Student: The target is the PadR family transcriptional regulator from Eubacteriales: MFDQAQLRKGTLEGCILKIIDREPTYGYAIATTLRDSGFADLTEGTLYPLLLRLERKGLIAAEYRAGSGGPSRKYYRLTPDGVQYLNEFTEAWQNASDTVNRILHDKEG

The starting nanobody, numbered sequentially, is: EVQLVESGGGLVQAGGSLRLFCAASGFTVSDYYISWLRQAPGKRREWVALIDPNGLTAYADSVKDRFTISRDNAKNTVSLQMNSLKPEDTAIYFCARHSDALGVVTMEDIAYWGQGTQVTVSS

Predicted complex (target, then binder):
Amino acid sequence: MFDQAQLRKGTLEGCILKIIDREPTYGYAIATTLRDSGFADLTEGTLYPLLLRLERKGLIAAEYRAGSGGPSRKYYRLTPDGVQYLNEFTEAWQNASDTVNRILHDKEG
Amino acid sequence: EVQLVESGGGLVQAGGSLRLFCAASGFTVSDYYISWLRQAPGKRREWVALIDPNGLTAYADSVKDRFTISRDNAKNTVSLQMNSLKPEDTAIYFCARHSDALGVVTMEDIAYWGQGTQVTVSS
Repeated sequence: MFDQAQLRKGTLEGCILKIIDREPTYGYAIATTLRDSGFADLTEGTLYPLLLRLERKGLIAAEYRAGSGGPSRKYYRLTPDGVQYLNEFTEAWQNASDTVNRILHDKEG
Repeated sequence: EVQLVESGGGLVQAGGSLRLFCAASGFTVSDYYISWLRQAPGKRREWVALIDPNGLTAYADSVKDRFTISRDNAKNTVSLQMNSLKPEDTAIYFCARHSDALGVVTMEDIAYWGQGTQVTVSS
């Protein structure tokens, strides 16, 4: 049957970058936003390796901040490269989705 | 079968240096958040330093600029270089592995502890 993970593979990182673009945030908040937006079965075990990968690529940067009640939290923000990548992804996604929808739902002329 | 074994503790004079080692088995240190913590006599355990899978580090204010956490992926070890030691640094030092996948680094997030190594700093 169709493997929906294939569609997710190409788009989840872009969604993560957009969430971080709105404001610096941390992993639990990102996971919550993704689940509420429609990635309902997303796990922390899927999300945190992706965050580490985005950091290694230089698209996000992290710092540890003191949390309320003591302990440090790892906060993420976009780098300039991350902002550019997000803009390119957004345009590419719009173009790709328009193309796929045109083929799937041929306009009758 | 996750194990963490600390070594390198001992007696040192104030102003001196000491390097602690944490040998890990049963897991790859670069896949996890690893911390050093310490417990002075009669006091609660306190967090000292952390290194994450990407090598980003964080330190408690009391040890910042004096202690350096590092990782040797080939030996699967984490170390703590302690410089400018003070009598207040006297404690049992523990190496600890955090739970994966949390994004919040807390004492409650720690899944495995070593048995500890004693550091004593004389005045």

Every structure and binding effect we discuss is computed rather than measured.

Is the L56F design a poorer binder than the starting one?

Tutor: Yes, it is predicted to be far poorer. Leu56, in the binder's CDR2 loop, rests against target Ala62, Glu63 and Tyr64. With phenylalanine, no reliable binding arrangement emerges, perhaps because the rigid ring is too bulky for this strand surface. Leu56 stays.

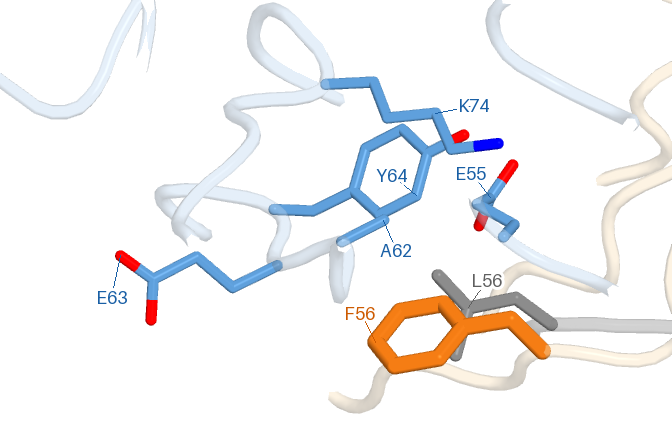
L56F is shown near target Ala62, Glu63 and Tyr64, with the old side chain gray, the new one orange and target residues blue. Dashes in these pictures mark polar contacts in a single prediction; the text counts only contacts that most of the models share.

Student: Does L56D with L102G give better affinity?

Tutor: No, poorer predicted affinity, and the binder cannot be placed with confidence. Aspartate puts a charge where leucine provides nonpolar packing, while glycine removes a CDR3 side chain that grazes target Tyr48. Either could be responsible, and neither is kept.

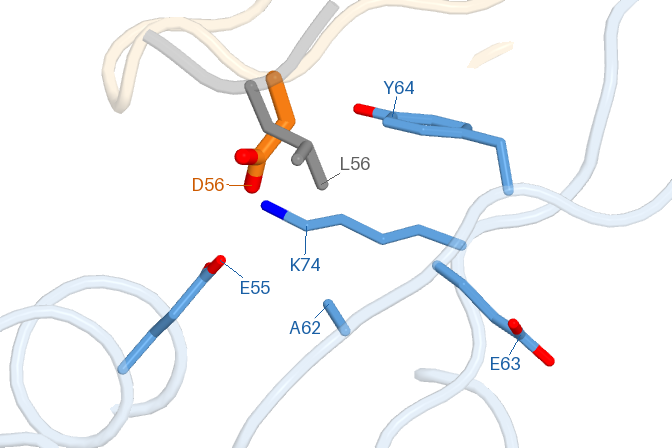
L56D is shown near target Ala62, Glu63 and Tyr64.

Student: Tell me whether Y33F, V104N and T106G together leave binding better or worse.

Tutor: Better, as modelled, so this becomes the current lead. In CDR1, Tyr33 only brushes target Tyr64 and Lys74, whereas Phe33, lacking the hydroxyl, settles against both and against target Tyr48. In CDR3, Asn104 turns valine's packing against target Arg73 into a hydrogen bond, and Gly106 largely gives up threonine's contact with target Pro71. Binder Leu102 also gains target Gly27 and Leu47, and binder Val105 gains target Tyr64. The loops seem to seat more closely, though no single replacement can take the credit.

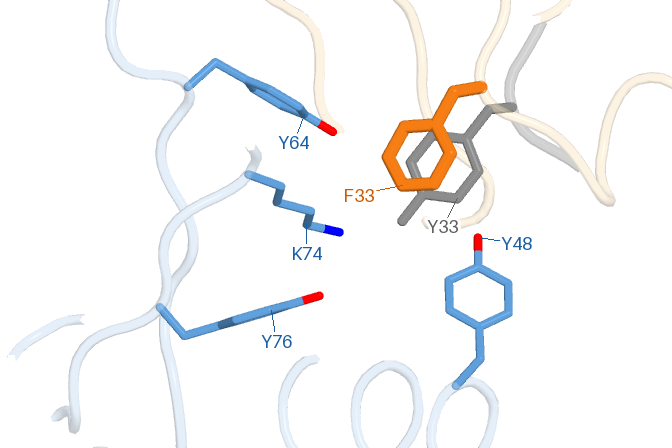
Y33F is shown with target Tyr48, Tyr64 and Lys74.

Student: Does M107I with D109H sacrifice binding strength?

Tutor: No, predicted strength is preserved. In CDR3, Met107 only skims target Gly69, and Ile107 has no lasting contact, nor does either residue at 109. Both positions appear peripheral, and the current lead stands.

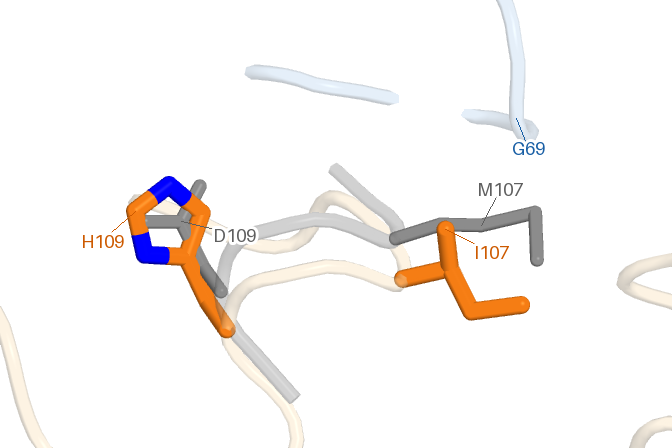
M107I and D109H are shown with target Gly69.

Student: Is A101R affinity-enhancing, affinity-reducing or affinity-neutral?

Tutor: Affinity-enhancing in the prediction. Ala101 in CDR3 hardly reaches target Glu44, while the long arginine lies against target Tyr48. That tyrosine also gains a backbone hydrogen bond from binder Asp31 and packing from binder Pro53, though it loses binder Phe33. The extra reach probably helps, and Arg101 joins the current lead.

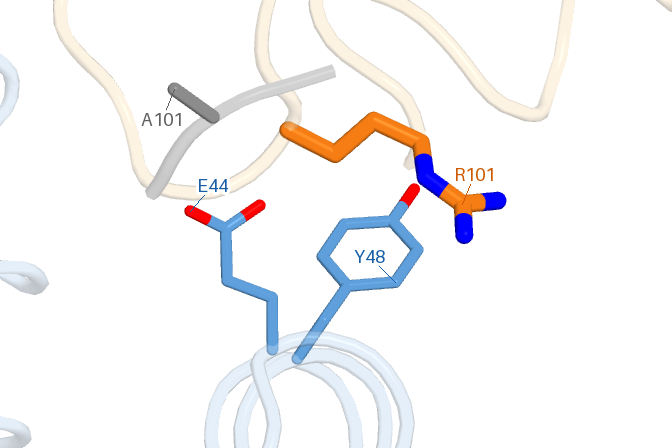
A101R is shown with target Glu44 and Tyr48.

Student: Explain briefly how N54Y with R101I changes binding.

Tutor: It erodes predicted binding. Asn54 in CDR2 hydrogen-bonds to target Glu55, Arg56 and the backbone of Leu52. Tyrosine still touches this helix but makes none of those bonds. Ile101 meets target Glu44 and Tyr48, yet binder Asp31 loses its bond and binder Pro53 leaves target Leu52. The two effects cannot be separated, and both replacements are dropped.

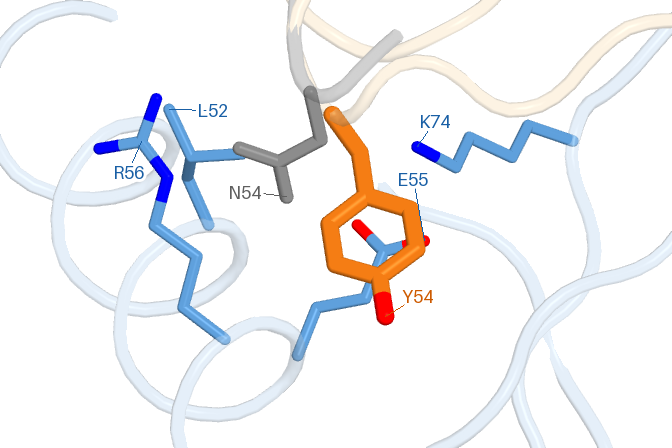
N54Y is shown with target Leu52, Glu55 and Arg56.

Student: Is the N54D design a poorer binder than the current lead?

Tutor: Yes, far poorer by prediction. Aspartate forms a salt bridge with target Arg56, but lacks asparagine's hydrogen-bond donor and sets a negative charge beside target Glu55. Repulsion between the two acids likely outweighs the bridge, so it is not kept.

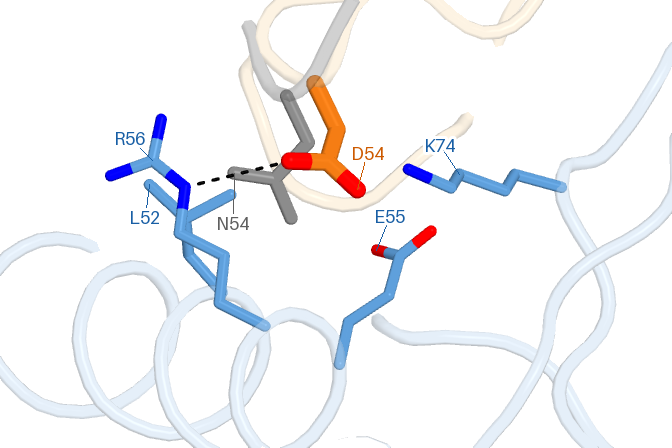
N54D is shown with target Leu52, Glu55 and Arg56.

Student: Does G55A with R101L give better affinity?

Tutor: No, about equal computed affinity. Binder position 55 in CDR2 has no stable contact either way. Leu101 still lies against target Tyr48, and adds packing and a backbone hydrogen bond with target Glu44. This suggests that reach matters more than positive charge here. The current lead is unchanged.

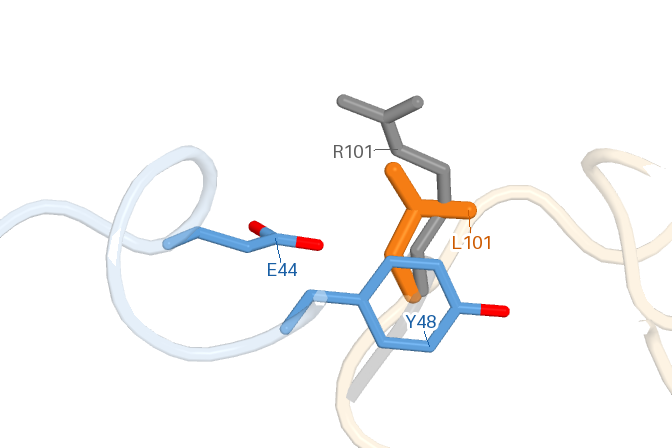
R101L is shown with target Glu44 and Tyr48.

Student: Tell me whether D52S leaves binding better or worse.

Tutor: Far worse, in the prediction. Asp52 in CDR2 hydrogen-bonds to target Tyr64 and forms a salt bridge with target Lys74, which apparently outweighs sitting near the target's negative Glu55. Serine is shorter and uncharged, so it cannot supply that bridge, and the design finds no dependable pose. Asp52 stays.

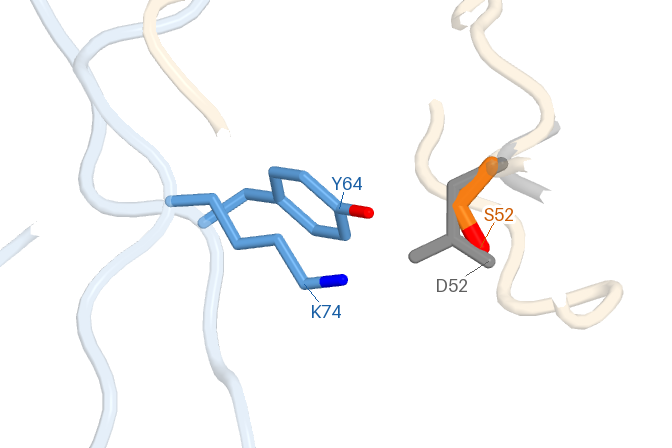
D52S is shown with target Tyr64 and Lys74.

Student: Does D31I sacrifice binding strength?

Tutor: No, modelled strength holds. This CDR1 residue bonds to target Tyr48 through its backbone, which isoleucine does too, probably explaining the tolerance. With no gain, the current lead keeps Asp31.

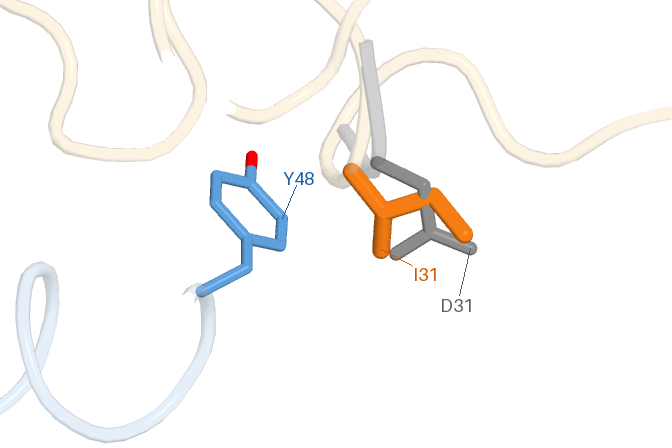
D31I is shown with target Tyr48.

Student: How would you categorise the effect of L56I on affinity?

Tutor: Affinity-neutral, by computation. Isoleucine loses leucine's contact with target Ala62 but holds on to target Tyr64. An aliphatic side chain of the same size seems sufficient, and Leu56 remains.

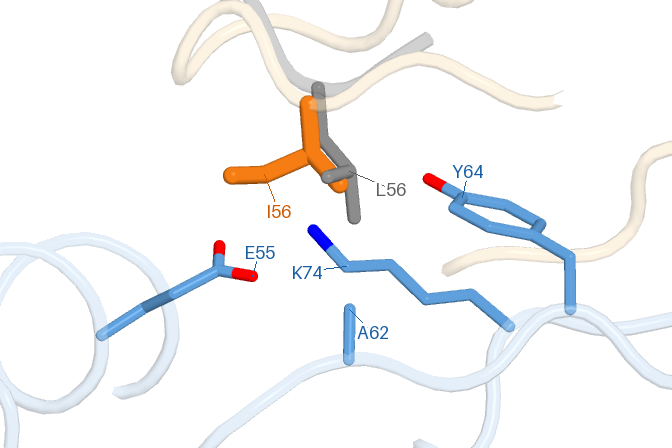
L56I is shown with target Ala62 and Tyr64.

Student: How does P53A change binding?

Tutor: It leaves expected binding about as is. Pro53 in CDR2 touches target Tyr48 and Leu52, and alanine retains only the latter. A new backbone hydrogen bond between binder Leu102 and target Tyr28 may compensate. Pro53 is retained.

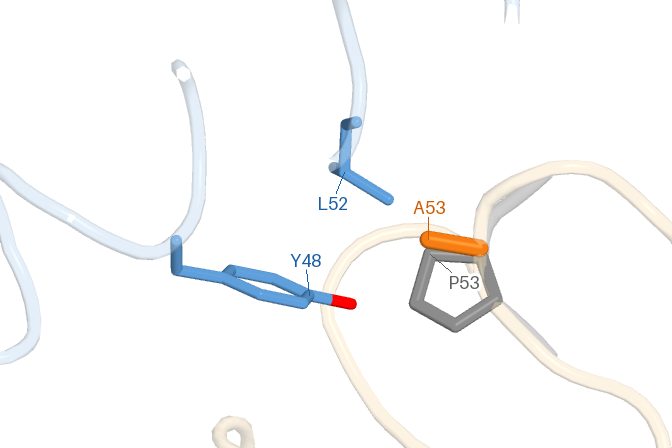
P53A is shown with target Tyr48 and Leu52.

Student: Is the Y32P design a poorer binder?

Tutor: No, it is predicted to be equivalent. Tyr32 in CDR1 only grazes target Tyr48, and proline has no persistent contact. Target Tyr48 loses its bond to binder Asp31 but regains binder Phe33, possibly an even trade. The current lead stands.

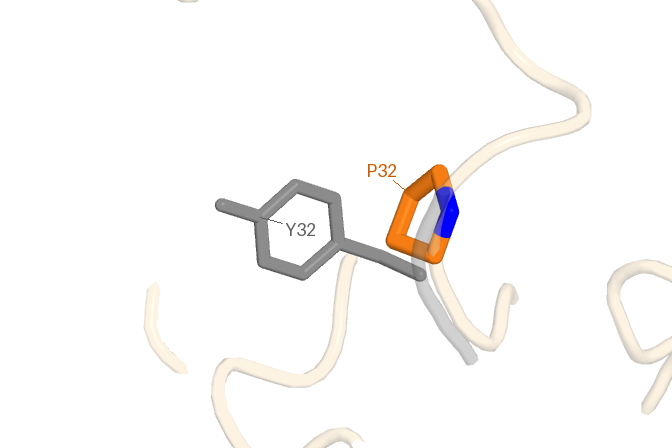
Y32P is shown with no target residue close enough to draw.

Student: Do N54R, D100G and R101Y together give better affinity?

Tutor: No, far poorer predicted affinity. They replace Asn54 with its hydrogen bonds, Asp100 in CDR3 with its bond to target Tyr28, and Arg101 with its packing against target Tyr48. No trustworthy complex results, so contacts cannot show which matters most. None is kept.

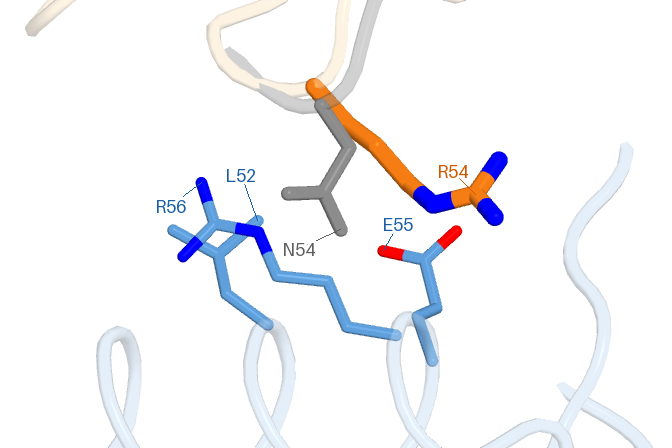
N54R is shown with target Leu52, Glu55 and Arg56.

Student: Does L50F leave binding better or worse?

Tutor: Far worse in the model. Leu50 in CDR2 sits against target Tyr64. Phenylalanine keeps that contact and adds target Pro71, but binder Ala58 and Val105 both lose target Tyr64. The larger ring plausibly crowds out its neighbours, so Leu50 stays.

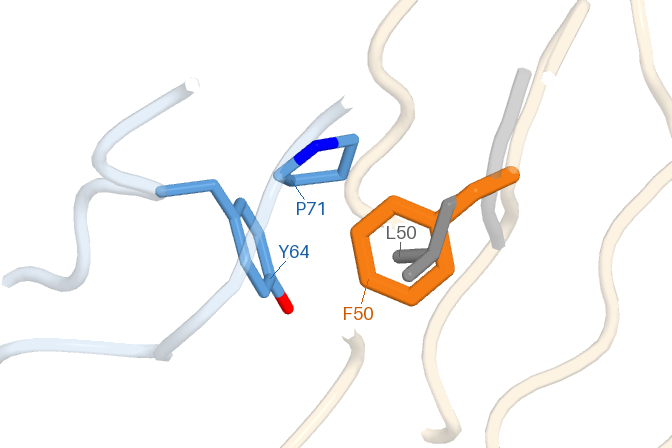
L50F is shown with target Tyr64 and Pro71.

Student: Does L56F, now made in the current lead, sacrifice binding strength?

Tutor: Yes, a great deal of predicted strength. Phenylalanine loses leucine's hold on target Ala62 and Tyr64, and binder Ala58 also slips off that tyrosine. As in the starting design, the ring seems a poor fit and is dropped.

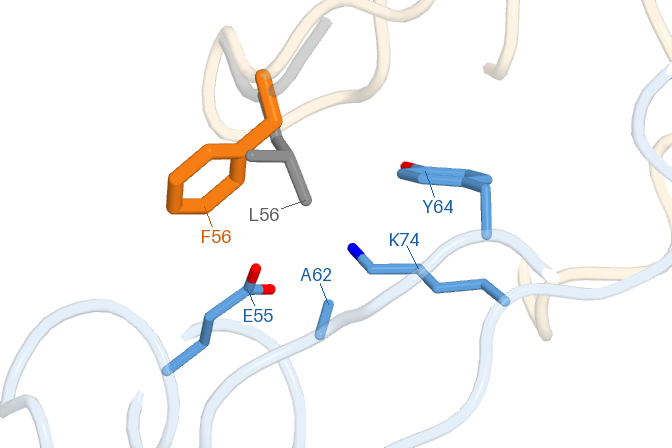
L56F is shown with target Ala62 and Tyr64.

Student: Categorise R101A, N104D and M107E together: affinity-enhancing, affinity-reducing or affinity-neutral.

Tutor: Strongly affinity-reducing, as modelled. Ala101 only brushes target Tyr48 and Leu52, giving up arginine's packing. Asn104 rests on target Tyr28 and hydrogen-bonds to target Arg73, whereas aspartate bonds to the backbone of that tyrosine instead. Neither methionine nor glutamate at 107 holds a contact. Binder Asp31, Phe33 and Leu102 also lose their respective links to target Tyr48, Lys74 and Gly27. Shortening position 101 probably contributes, and the added negative charges may too. All three are discarded.

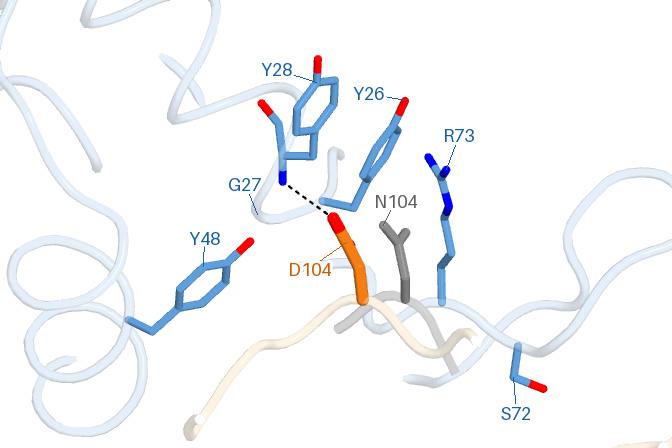
N104D is shown with target Gly27, Tyr28 and Arg73.

Student: Explain how N54A with A58K changes binding.

Tutor: It boosts computed binding, and both enter the current lead. Ala54 gives up asparagine's hydrogen bonds and simply rests against target Glu55. Lys58 in CDR2 contacts target Tyr64, as alanine does, and binder Asp31 loses its backbone bond. These contacts do not explain the gain. Alanine may be cheaper to bury than a polar amide, or lysine may offer more packing surface, but neither is tested alone.

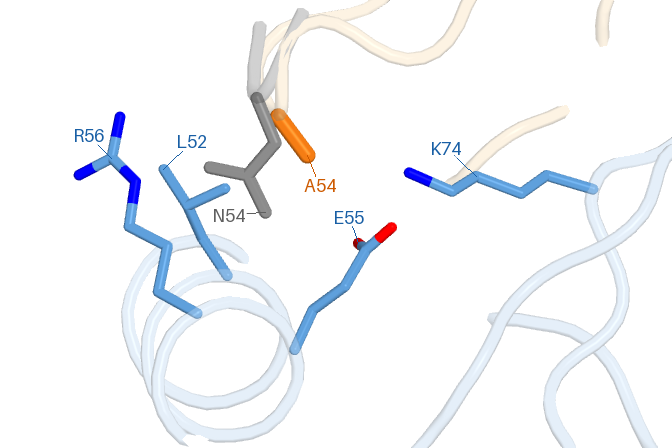
N54A is shown with target Leu52, Glu55 and Arg56.

Student: Is the A54R design a poorer binder than the current lead?

Tutor: Yes, it is predicted to be far poorer. Ala54 fits against target Glu55, but with arginine there is no convincing placement of the binder. Although arginine could in principle pair with that glutamate, it may be too large to sit so close to the helix, and target Arg56 could repel it. Ala54 stays.

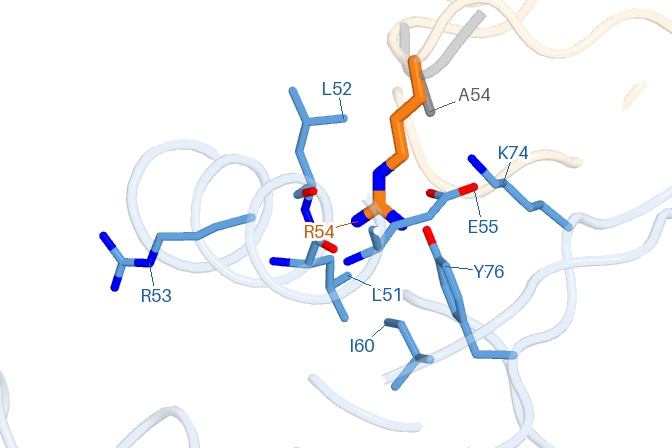
A54R is shown laid onto the earlier design's pose, near target Leu51, Leu52, Glu55 and Lys74.

Student: Which design is best overall?

Tutor: The one carrying Y33F, N54A, A58K, A101R, V104N and T106G. It is predicted to bind far better than the start, with moderate confidence in the modelled interface. Its sequence is: EVQLVESGGGLVQAGGSLRLFCAASGFTVSDYFISWLRQAPGKRREWVALIDPAGLTKYADSVKDRFTISRDNAKNTVSLQMNSLKPEDTAIYFCARHSDRLGNVGMEDIAYWGQGTQVTVSS

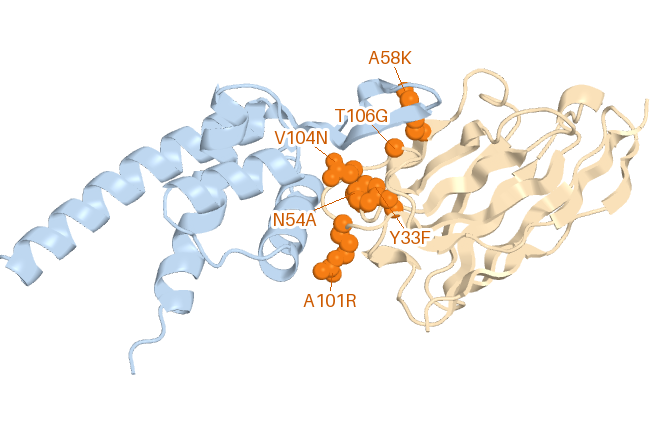
The whole final complex is shown with the target pale blue, the binder pale orange and the side chains that differ from the start as orange spheres.

Student: What does this target want from a binder?

Tutor: The predictions favor a snug cluster around target Tyr64, built from binder Phe33, Leu50, Leu56, Lys58 and Val105, with medium aliphatic side chains at 50 and 56. Beside it, they favor an aspartate at binder position 52, bonding to that tyrosine and pairing with target Lys74, and a small, uncharged residue at 54, facing the target helix.

In CDR3, they favor a side chain at 101 long enough to reach target Tyr48, such as arginine or leucine. In the best model, binder Leu102 nestles among target Gly27, Tyr28, Glu44, Leu47 and Tyr48, binder Asn104 bonds to target Arg73, and the loop's backbone pairs with that of target Ser72 and Lys74. Binder positions 31, 32, 53, 55, 107 and 109 each tolerate at least one replacement.

The predictions argue against phenylalanine at binder positions 50 and 56, losing the acid at 52, and bulky or charged residues at 54.